The target was an acyl-CoA thioesterase from an Actinomycetota bacterium: MYVARVALRWSDMDALGHINNSEYLRYLEQARIEFLADAAAAGVRREAGLLVARHEVDYRKPMPYRREPVEIATWVDKIGTTSFTFGHEVIADEVVHARARTVIVCIDEQSRPTPVPTSLRKHLEGFTR

The starting binder was a nanobody, numbered here sequentially rather than by an antibody scheme: QVQLQESGGGLVQAGGSLRLSCAASGRTSGIIGMAWFRQTPGKEREFVAAIYFLNGLLLYADSVKGRLTISRGNAKNTVSLQMNVLKPDDTAVYYCAALSYERGVNKVYWGQGTQVTVSS

Modelled complex:
């Protein structure tokens, strides 16, 4: 399981006094950026484009603003031929505030689906749950 | 579409007090909170305090806790910053900010700032 820590902003609040639900996608994106940066540092080559095809988000408990970063747990739910799926949990103070799945499609230079590159596939297999 | 006007800046001796005010005008119906930031030359803008109007939540930076107090002003969409026991380190341009929720999007509006100078 991969864990990223993402800072909140005072401007992330909604009119109800909780973190705006749309901001959760920004936290997930930051976690994916960090995951892929660490993959590159571990030797995974950038052989394909990555395109987000789908997000599924369950908002479990409203999250008030807090000064401490939230934790984004990330794992690999499945690896297909041309796509893979991240699982995520957004965690603060041991409370799961949201659960999500993100489908990523590997694409070539013409934006067509292409097989998950071997080095990326091998790396992703280390984070399956 | 939202204009912010700060007032109340100036010179004050260390240990003194000053009260800043900020009023929002224009299309203010989406405003859900207001905040103060400050900036010294060569540094990034620093959060000072915020108030959220619906739930009354108050936030303060650690560096100002207990000395600076944000509160709602008497008029709608106004805030004040009461600044007590001022230190030379509090010298900065103080900016008002408003958080607006408009058509599903959060947007931040900024004032032009007011100078606070604390002499030793």
């Amino acid at each position: 399981m991969y864990v990223a820590r993402v800072a909140l902003r005072w401007s992330d609040m909604d009119a109800l006094g909780h973190i705006n639900n749309s901001e959760y996608l920004r936290y997930l994106e930051q976690a994916r950026i960090e995951f892929l940066a660490d993959a590159a540092a571990a030797g995974v080559r950038r052989e394909a484009g990555l395109l987000v095809a789908r997000h599924e988000v369950d908002y479990r408990k409203p999250m008030p603003y807090r000064r401490e970063p939230v934790e984004i747990a990330t794992w690999v739910d499945k690896i297909g031929t041309t796509s893979f799926t991240f699982g995520h949990e957004v965690i603060a103070d041991e409370v799961v505030h949201a659960r999500a799945r993100t489908v990523i499609v590997c694409i070539d230079e013409q934006s067509r689906p292409t097989p998950v590159p071997t080095s990326l596939r091998k790396h992703l297999e280390g984070f399956t749950r | 579409q939202v204009q912010l006007q700060e007032s109340g800046g100036g010179l004050v001796q260390a240990g003194g007090s000053l009260r800043l005010s900020c009023a929002a005008s224009g299309r203010t119906s989406g405003i859900i909170g207001m905040a103060w930031f400050r900036q010294t030359p060569g540094k990034e803008r620093e959060f000072v305090a915020a108030i959220y109007f619906l739930n009354g939540l108050l936030l303060y930076a650690d560096s100002v806790k207990g000395r600076l107090t944000i509160s709602r002003g008497n008029a709608k969409n106004t805030v004040s910053l009461q600044m007590n026991v001022l230190k030379p380190d509090d010298t900065a341009v103080y900016y008002c900010a408003a958080l607006s929720y408009e058509r599903g999007v959060n947007k931040v509006y900024w004032g032009q700032g007011t100078q606070v100078t604390v002499s030793s």

The site ran from a helical stretch of the target, Trp10 to Asp12, into the following loop, and took in a second loop around Tyr65. The binder surrounded target Trp10 with Ala35, Phe37, Phe47, Ala97, Leu99 and Val108, while its Tyr52 and Asn106 made hydrogen bonds to the target backbone. All structures and binding changes described here are a computational model's predictions, not experimental observations.

## Trial 1: Positions 32, 98 and 106

Ile32→Asn + Ala98→Arg + Asn106→Leu was predicted to destabilize the complex, so the starting design remained the baseline. Binder Ile32 had rested against target Asp14 and Ala15, and Ala98 had grazed Trp10. Binder Asn106 had hydrogen-bonded to target Asn20 and the backbone of Ser11 and Met13, which a leucine side chain cannot do. That loss may have mattered, but the variant could not be placed reliably.

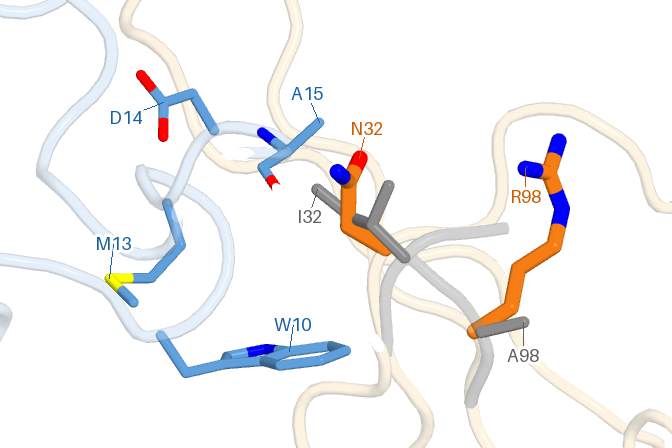
Ile32→Asn and Ala98→Arg are overlaid on the earlier pose near target Trp10, Asp14 and Ala15, with old side chains gray, new ones orange and target residues blue. These views use one predicted model apiece and draw its polar contacts as dashes; some don't hold up in repeat predictions, and the text doesn't count them.

## Trial 2: Along CDR3

Leu99→Lys + Asn106→Glu + Val108→Trp was computed to be unfavorable and was dropped. Binder Leu99 and Val108 had both touched target Trp10. No dependable pose emerged, but charge and extra bulk may have suited that ring poorly, and glutamate lacks the hydrogen-bond donor of binder Asn106.

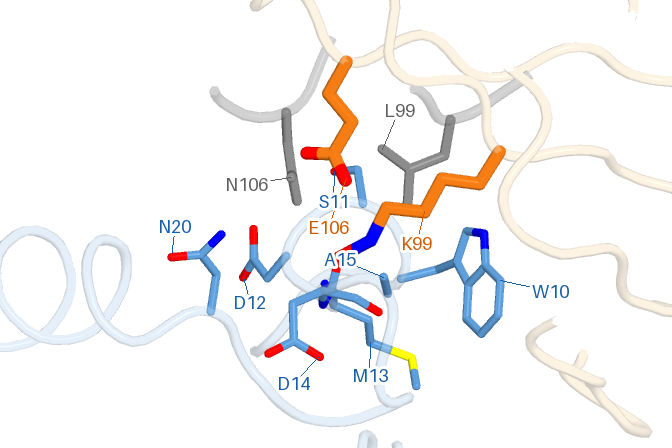
Leu99→Lys and Asn106→Glu are shown with target Trp10 through Ala15 and Asn20.

## Trial 3: Serine at 33

Gly33→Ser was predicted to stabilize the complex and became the baseline. In CDR1, glycine had made no steady contact, whereas serine lay against target Trp10, probably filling a small gap. Nearby, binder Tyr52 exchanged its hydrogen bond to the Trp10 backbone for one to the side chain and reached target Gly17. Binder Phe47 also gained contact with target Tyr65.

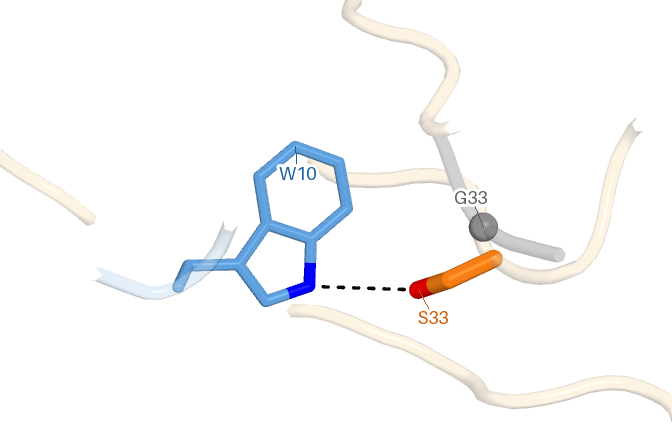
Gly33→Ser is shown beside target Trp10.

## Trial 4: Two glutamates

Ser33→Glu + Leu54→Glu was computed to be strongly unfavorable and was not kept. Binder Ser33 had touched target Trp10, and Leu54 in CDR2 had touched target Leu16. Carboxylates are costly to bury against such nonpolar groups, a plausible explanation although the variant's position was uncertain.

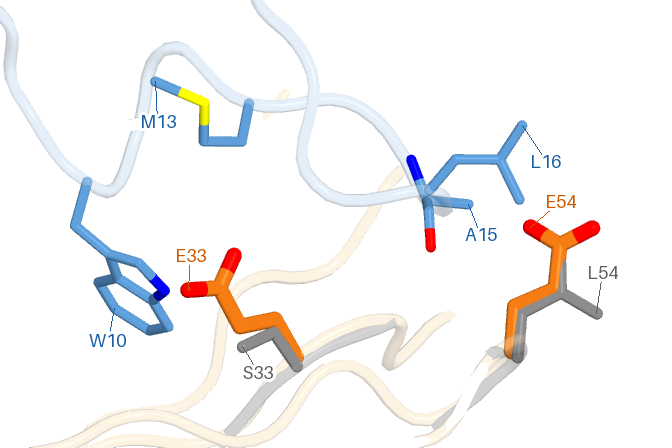
Ser33→Glu and Leu54→Glu are overlaid on the earlier pose near target Trp10 and Leu16.

## Trial 5: Positions 52 and 59

Tyr52→Phe + Leu59→Arg was predicted to stabilize the complex greatly, and both CDR2 replacements entered the baseline. Binder Phe52 gave up tyrosine's hydrogen bond to target Trp10 but packed against that residue, still touching Met13 and Gly17. Where binder Leu59 had only brushed target Tyr65, the longer arginine donated a hydrogen bond to its backbone. Either change, or both, could have supplied the gain.

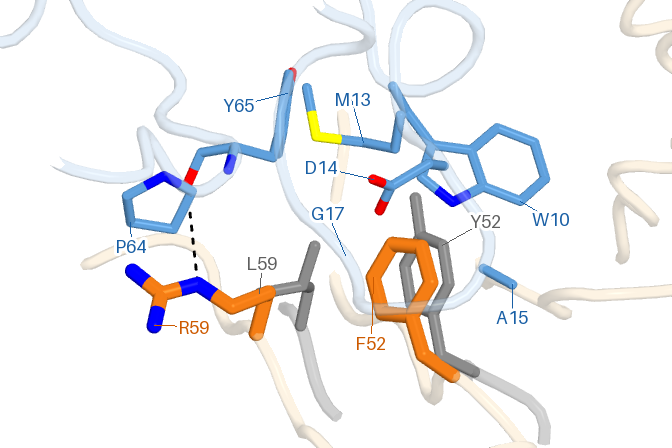
Tyr52→Phe and Leu59→Arg are shown with target Trp10, Met13, Gly17 and Tyr65.

## Trial 6: Positions 52, 57 and 101

Phe52→Trp + Leu57→Met + Tyr101→Arg was computed to be favorable and was carried forward. Binder Trp52 kept phenylalanine's contacts, extended to target Ala15, Leu16 and Tyr65, and hydrogen-bonded to the Asp14 backbone. Binder Met57 retained target Gly17 and added Pro64, while Arg101 skimmed target Asn20 from a position that had lacked steady contact. Tryptophan's broad ring and NH donor offer a likely explanation, though that replacement was not tested alone.

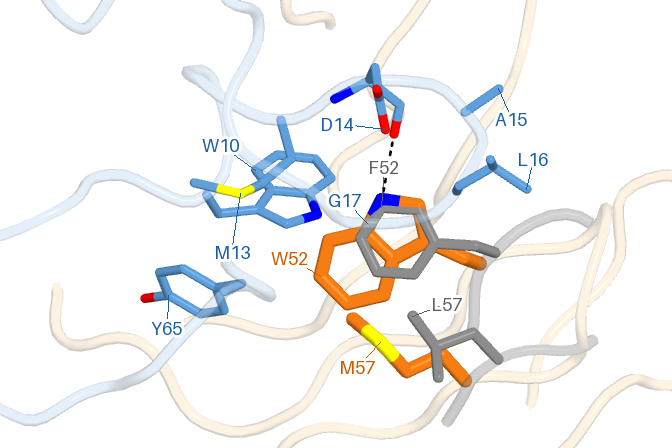
Phe52→Trp and Leu57→Met are shown with target Trp10, Met13 through Gly17, and Tyr65.

## Trial 7: Positions 33 and 52

Ser33→Ala + Trp52→Phe was predicted to destabilize the complex severely, leaving the baseline unchanged. In that baseline, binder Ser33 hydrogen-bonded to target Trp10; alanine kept only the packing. Binder Phe52 reached just target Met13 and Gly17, without the Asp14 backbone bond. Binder Arg59 also lost its bond to target Tyr65, suggesting that the effects spread beyond the replaced residues.

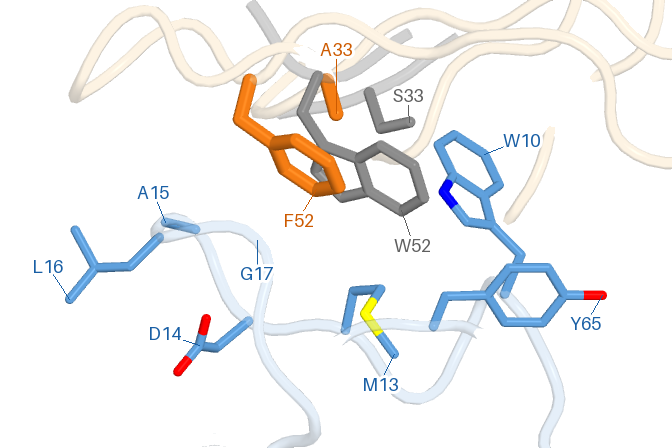
Trp52→Phe and Ser33→Ala are shown with target Trp10, Met13 through Gly17, and Tyr65.

## Trial 8: Positions 33 and 35

Ser33→Leu + Ala35→Tyr was computed to be highly unfavorable and was set aside. Both small binder residues had sat directly against target Trp10. Their larger replacements probably left too little room for its ring, although there was no trustworthy pose to confirm this.

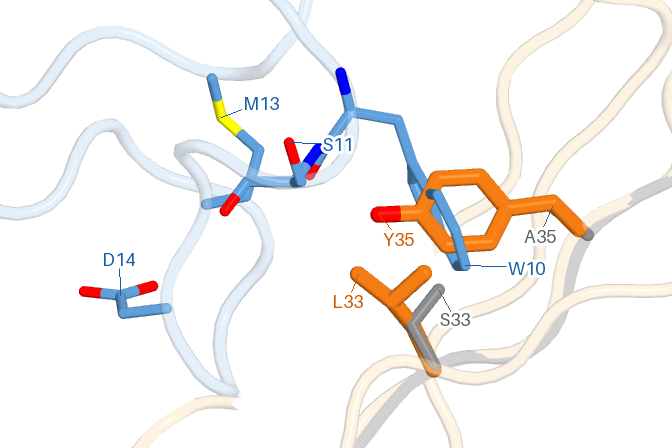
Ala35→Tyr and Ser33→Leu are overlaid on the earlier pose near target Trp10 and Met13.

## Trial 9: Positions 55, 59 and 97

Asn55→Ser + Arg59→His + Ala97→Leu was predicted to destabilize the complex strongly, and the baseline stood. Binder Asn55 and Arg59 had bonded to the backbone of target Leu16 and Tyr65, respectively, and Ala97 had bordered target Trp10. The new arrangement was unresolved, but serine and histidine may have fallen short of those bonds while leucine crowded the ring.

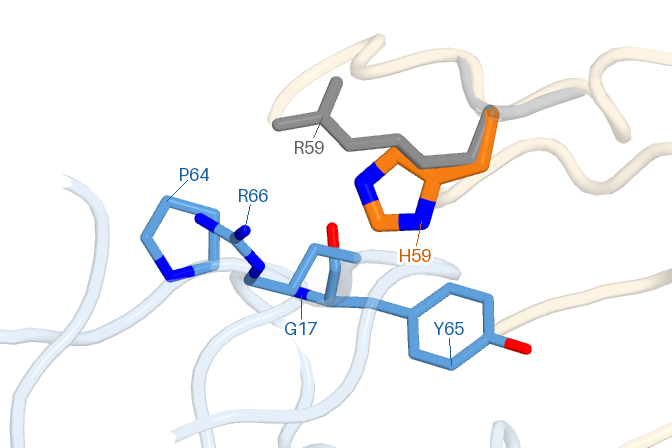
Arg59→His is overlaid on the earlier pose near target Gly17, Pro64, Tyr65 and Arg66.

## Trial 10: Positions 33, 52 and 107

The combination Ser33→Ala + Trp52→Tyr + Lys107→Leu was computed to be very unfavorable and was discarded. Binder Tyr52 hydrogen-bonded to target Trp10 but lacked tryptophan's contacts with Asp14, Ala15 and Tyr65. The hydrogen bonds from binder positions 33 and 59 also disappeared. Neither residue at 107 steadily touched the target, making the other replacements the likelier causes.

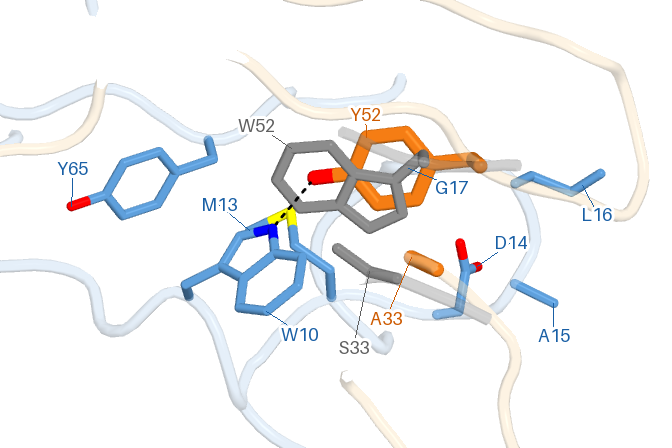
Trp52→Tyr and Ser33→Ala are shown with target Trp10, Met13 through Gly17, and Tyr65.

## Trial 11: Charges in CDR3

Ala97→Lys + Ala98→Lys + Asn106→Asp was predicted to destabilize the complex greatly and was not adopted. Long, charged side chains replaced binder alanines beside target Trp10, and aspartate removed the amide that had bonded to the backbone of target Ser11 and Met13. Either could have been costly, but the model found no convincing placement to inspect.

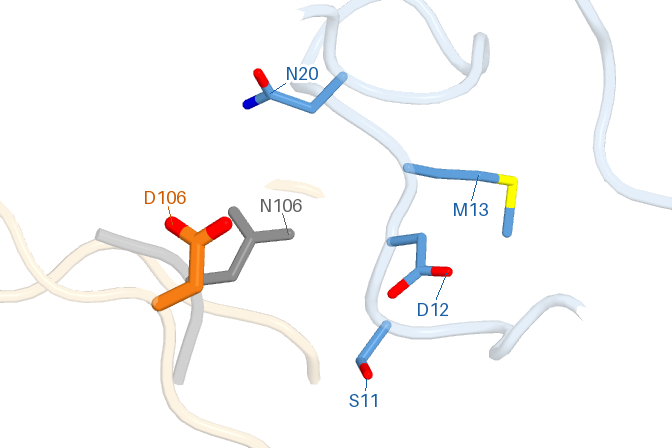
Asn106→Asp is shown with target Ser11, Asp12, Met13 and Asn20.

## Trial 12: Positions 33, 57 and 59

Ser33→Ala + Met57→Tyr + Arg59→Leu was computed to be strongly unfavorable, so the baseline held. Binder Ala33 and Leu59 still touched target Trp10 and Tyr65, respectively, but without hydrogen bonds. Binder Tyr57 kept target Gly17 and lost Pro64, and binder Trp52 lost target Tyr65. New packing elsewhere, including binder Ala50 against target Trp10, apparently did not compensate.

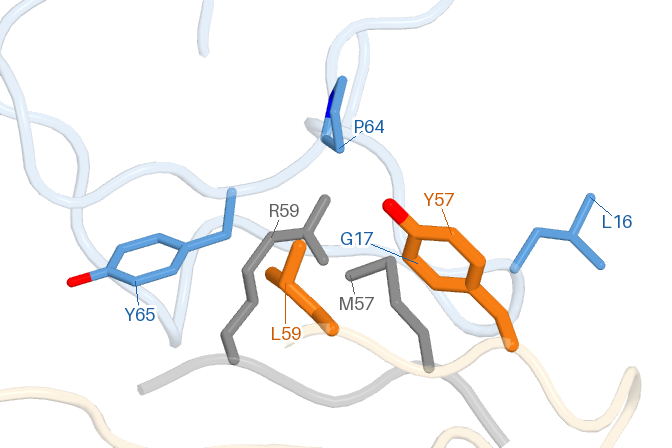
Met57→Tyr and Arg59→Leu are shown with target Leu16, Gly17, Pro64 and Tyr65.

## Trial 13: Arginine at 33

On its own, Ser33→Arg was predicted to destabilize the complex severely, and serine stayed. The variant had no reliable binding geometry. Most likely, the space where binder Ser33 touched and hydrogen-bonded to target Trp10 could not accommodate a long, charged side chain.

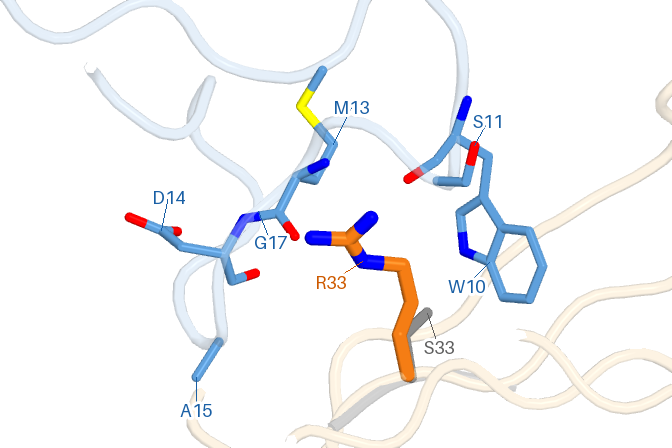
Ser33→Arg is overlaid on the earlier pose near target Trp10, Met13 and Asp14.

## Trial 14: Positions 33, 52 and 59

Ser33→Gly + Trp52→Tyr + Arg59→Leu, a return to the starting residues at these positions, was computed to be highly unfavorable and was dropped. Binder Gly33 scarcely reached target Trp10. Binder Tyr52 hydrogen-bonded to that residue, but the backbone bonds from positions 52 and 59 to target Asp14 and Tyr65 were gone. The retained Met57 and Arg101 were evidently not enough to offset the reversions.

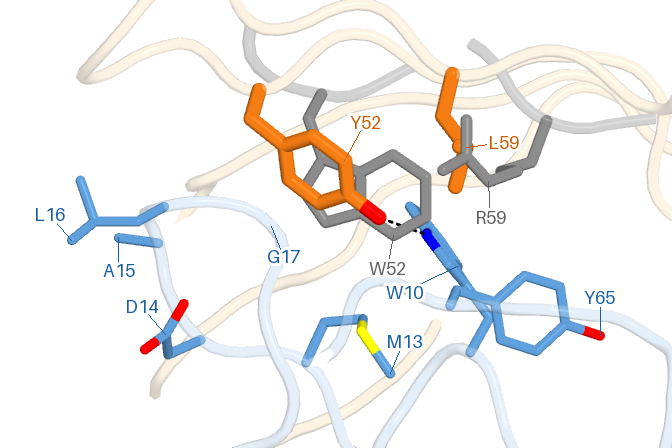
Trp52→Tyr and Arg59→Leu are shown with target Trp10, Met13 through Gly17, and Tyr65.

## Trial 15: Positions 32, 33 and 101

Ile32→Pro + Ser33→Thr + Arg101→Leu was predicted to destabilize the complex strongly and was not kept. Binder Thr33 preserved serine's interactions with target Trp10, Pro32 kept target Ala15 but lost Asp14, and Leu101 touched target Ala15 instead of grazing Asn20. These modest shifts do not explain so large a penalty. Proline may have strained CDR1, or threonine's extra methyl may have fitted poorly.

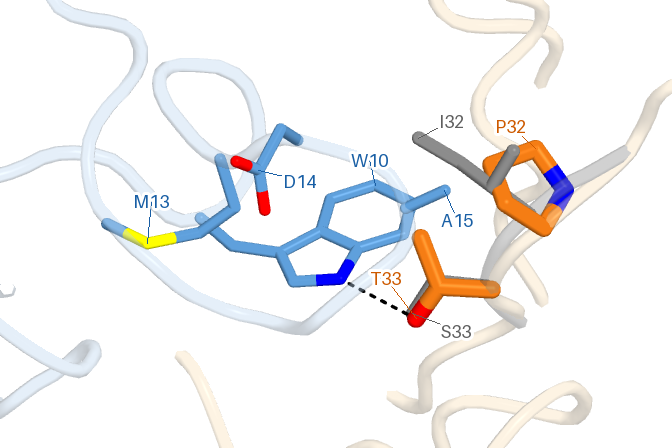
Ile32→Pro and Ser33→Thr are shown with target Trp10, Met13, Asp14 and Ala15.

## Trial 16: Positions 59, 97 and 99

Arg59→Asn + Ala97→Trp + Leu99→Trp was computed to be very unfavorable, leaving the baseline in place. Binder Ala97 and Leu99 had lined the space around target Trp10, which two tryptophans could easily overfill. Asparagine may also have been too short to reach the target Tyr65 backbone. Without a credible pose, both ideas remained tentative.

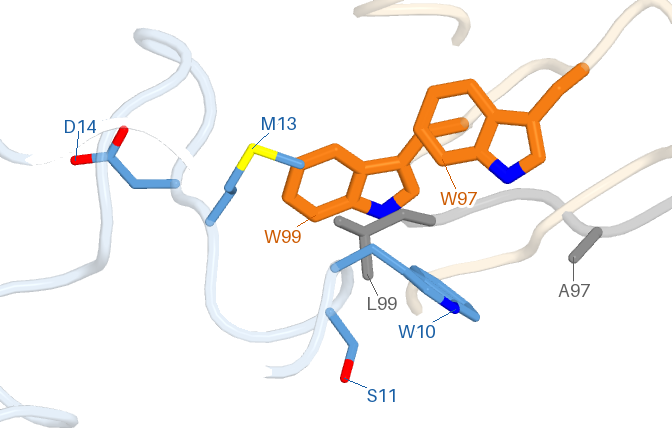
Leu99→Trp and Ala97→Trp are shown with target Trp10, Ser11, Met13 and Asp14.

## Trial 17: Phenylalanine at 55

Asn55→Phe was predicted to destabilize the complex, and asparagine was retained. Both binder residues lay against target Leu16, but only asparagine hydrogen-bonded to its backbone. This isolated replacement suggested that the bond was worth more than a larger nonpolar surface, even beside a leucine.

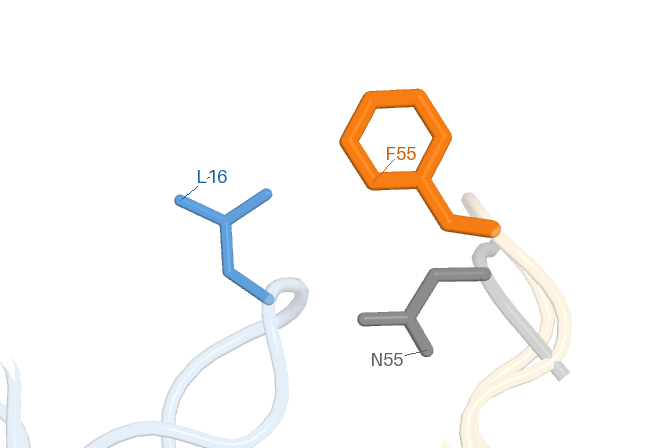
Asn55→Phe is shown beside target Leu16.

## What the predictions favor

The best design came from trial 6 and carried Gly33→Ser + Tyr52→Trp + Leu57→Met + Leu59→Arg + Tyr101→Arg. It was computed to be far more favorable than the start, with moderate confidence in the modelled interface.

Its sequence was: QVQLQESGGGLVQAGGSLRLSCAASGRTSGIISMAWFRQTPGKEREFVAAIWFLNGMLRYADSVKGRLTISRGNAKNTVSLQMNVLKPDDTAVYYCAALSRERGVNKVYWGQGTQVTVSS

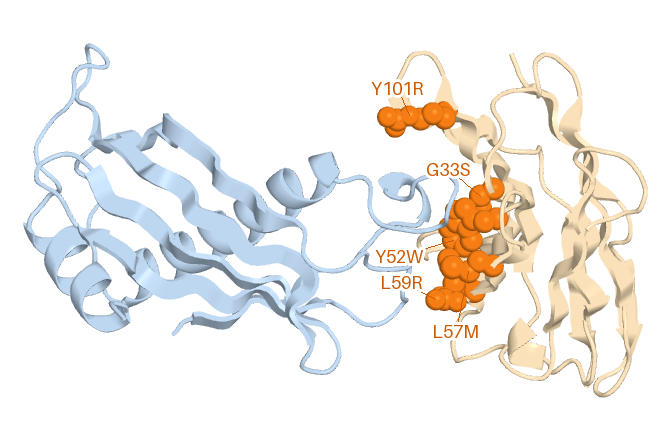
The whole final complex is shown with the target pale blue, the binder pale orange and the side chains that differ from the start as orange spheres.

The predictions favor a snug, uncharged pocket for target Trp10. On the binder, that means small residues at 33, 35 and 97, with nonpolar walls from Phe37, Leu99 and Val108. Serine is the best-supported choice at 33, where it outperformed both glycine and arginine in single replacements.

Around that pocket, they favor side chains that reach the target backbone: binder Trp52 to Asp14, Asn55 to Leu16, Arg59 to Tyr65, and Asn106 to Ser11 and Met13. Binder Trp52 also spans both target loops, with Ile32, Leu54 and Met57 adding nonpolar contact. Most of these preferences rest on contacts and combined replacements, so individual contributions are uncertain.

The changes to avoid, by these predictions, are added bulk or charge in the pocket for target Trp10, a smaller ring at binder position 52, and trading a hydrogen bond to the target backbone for packing alone.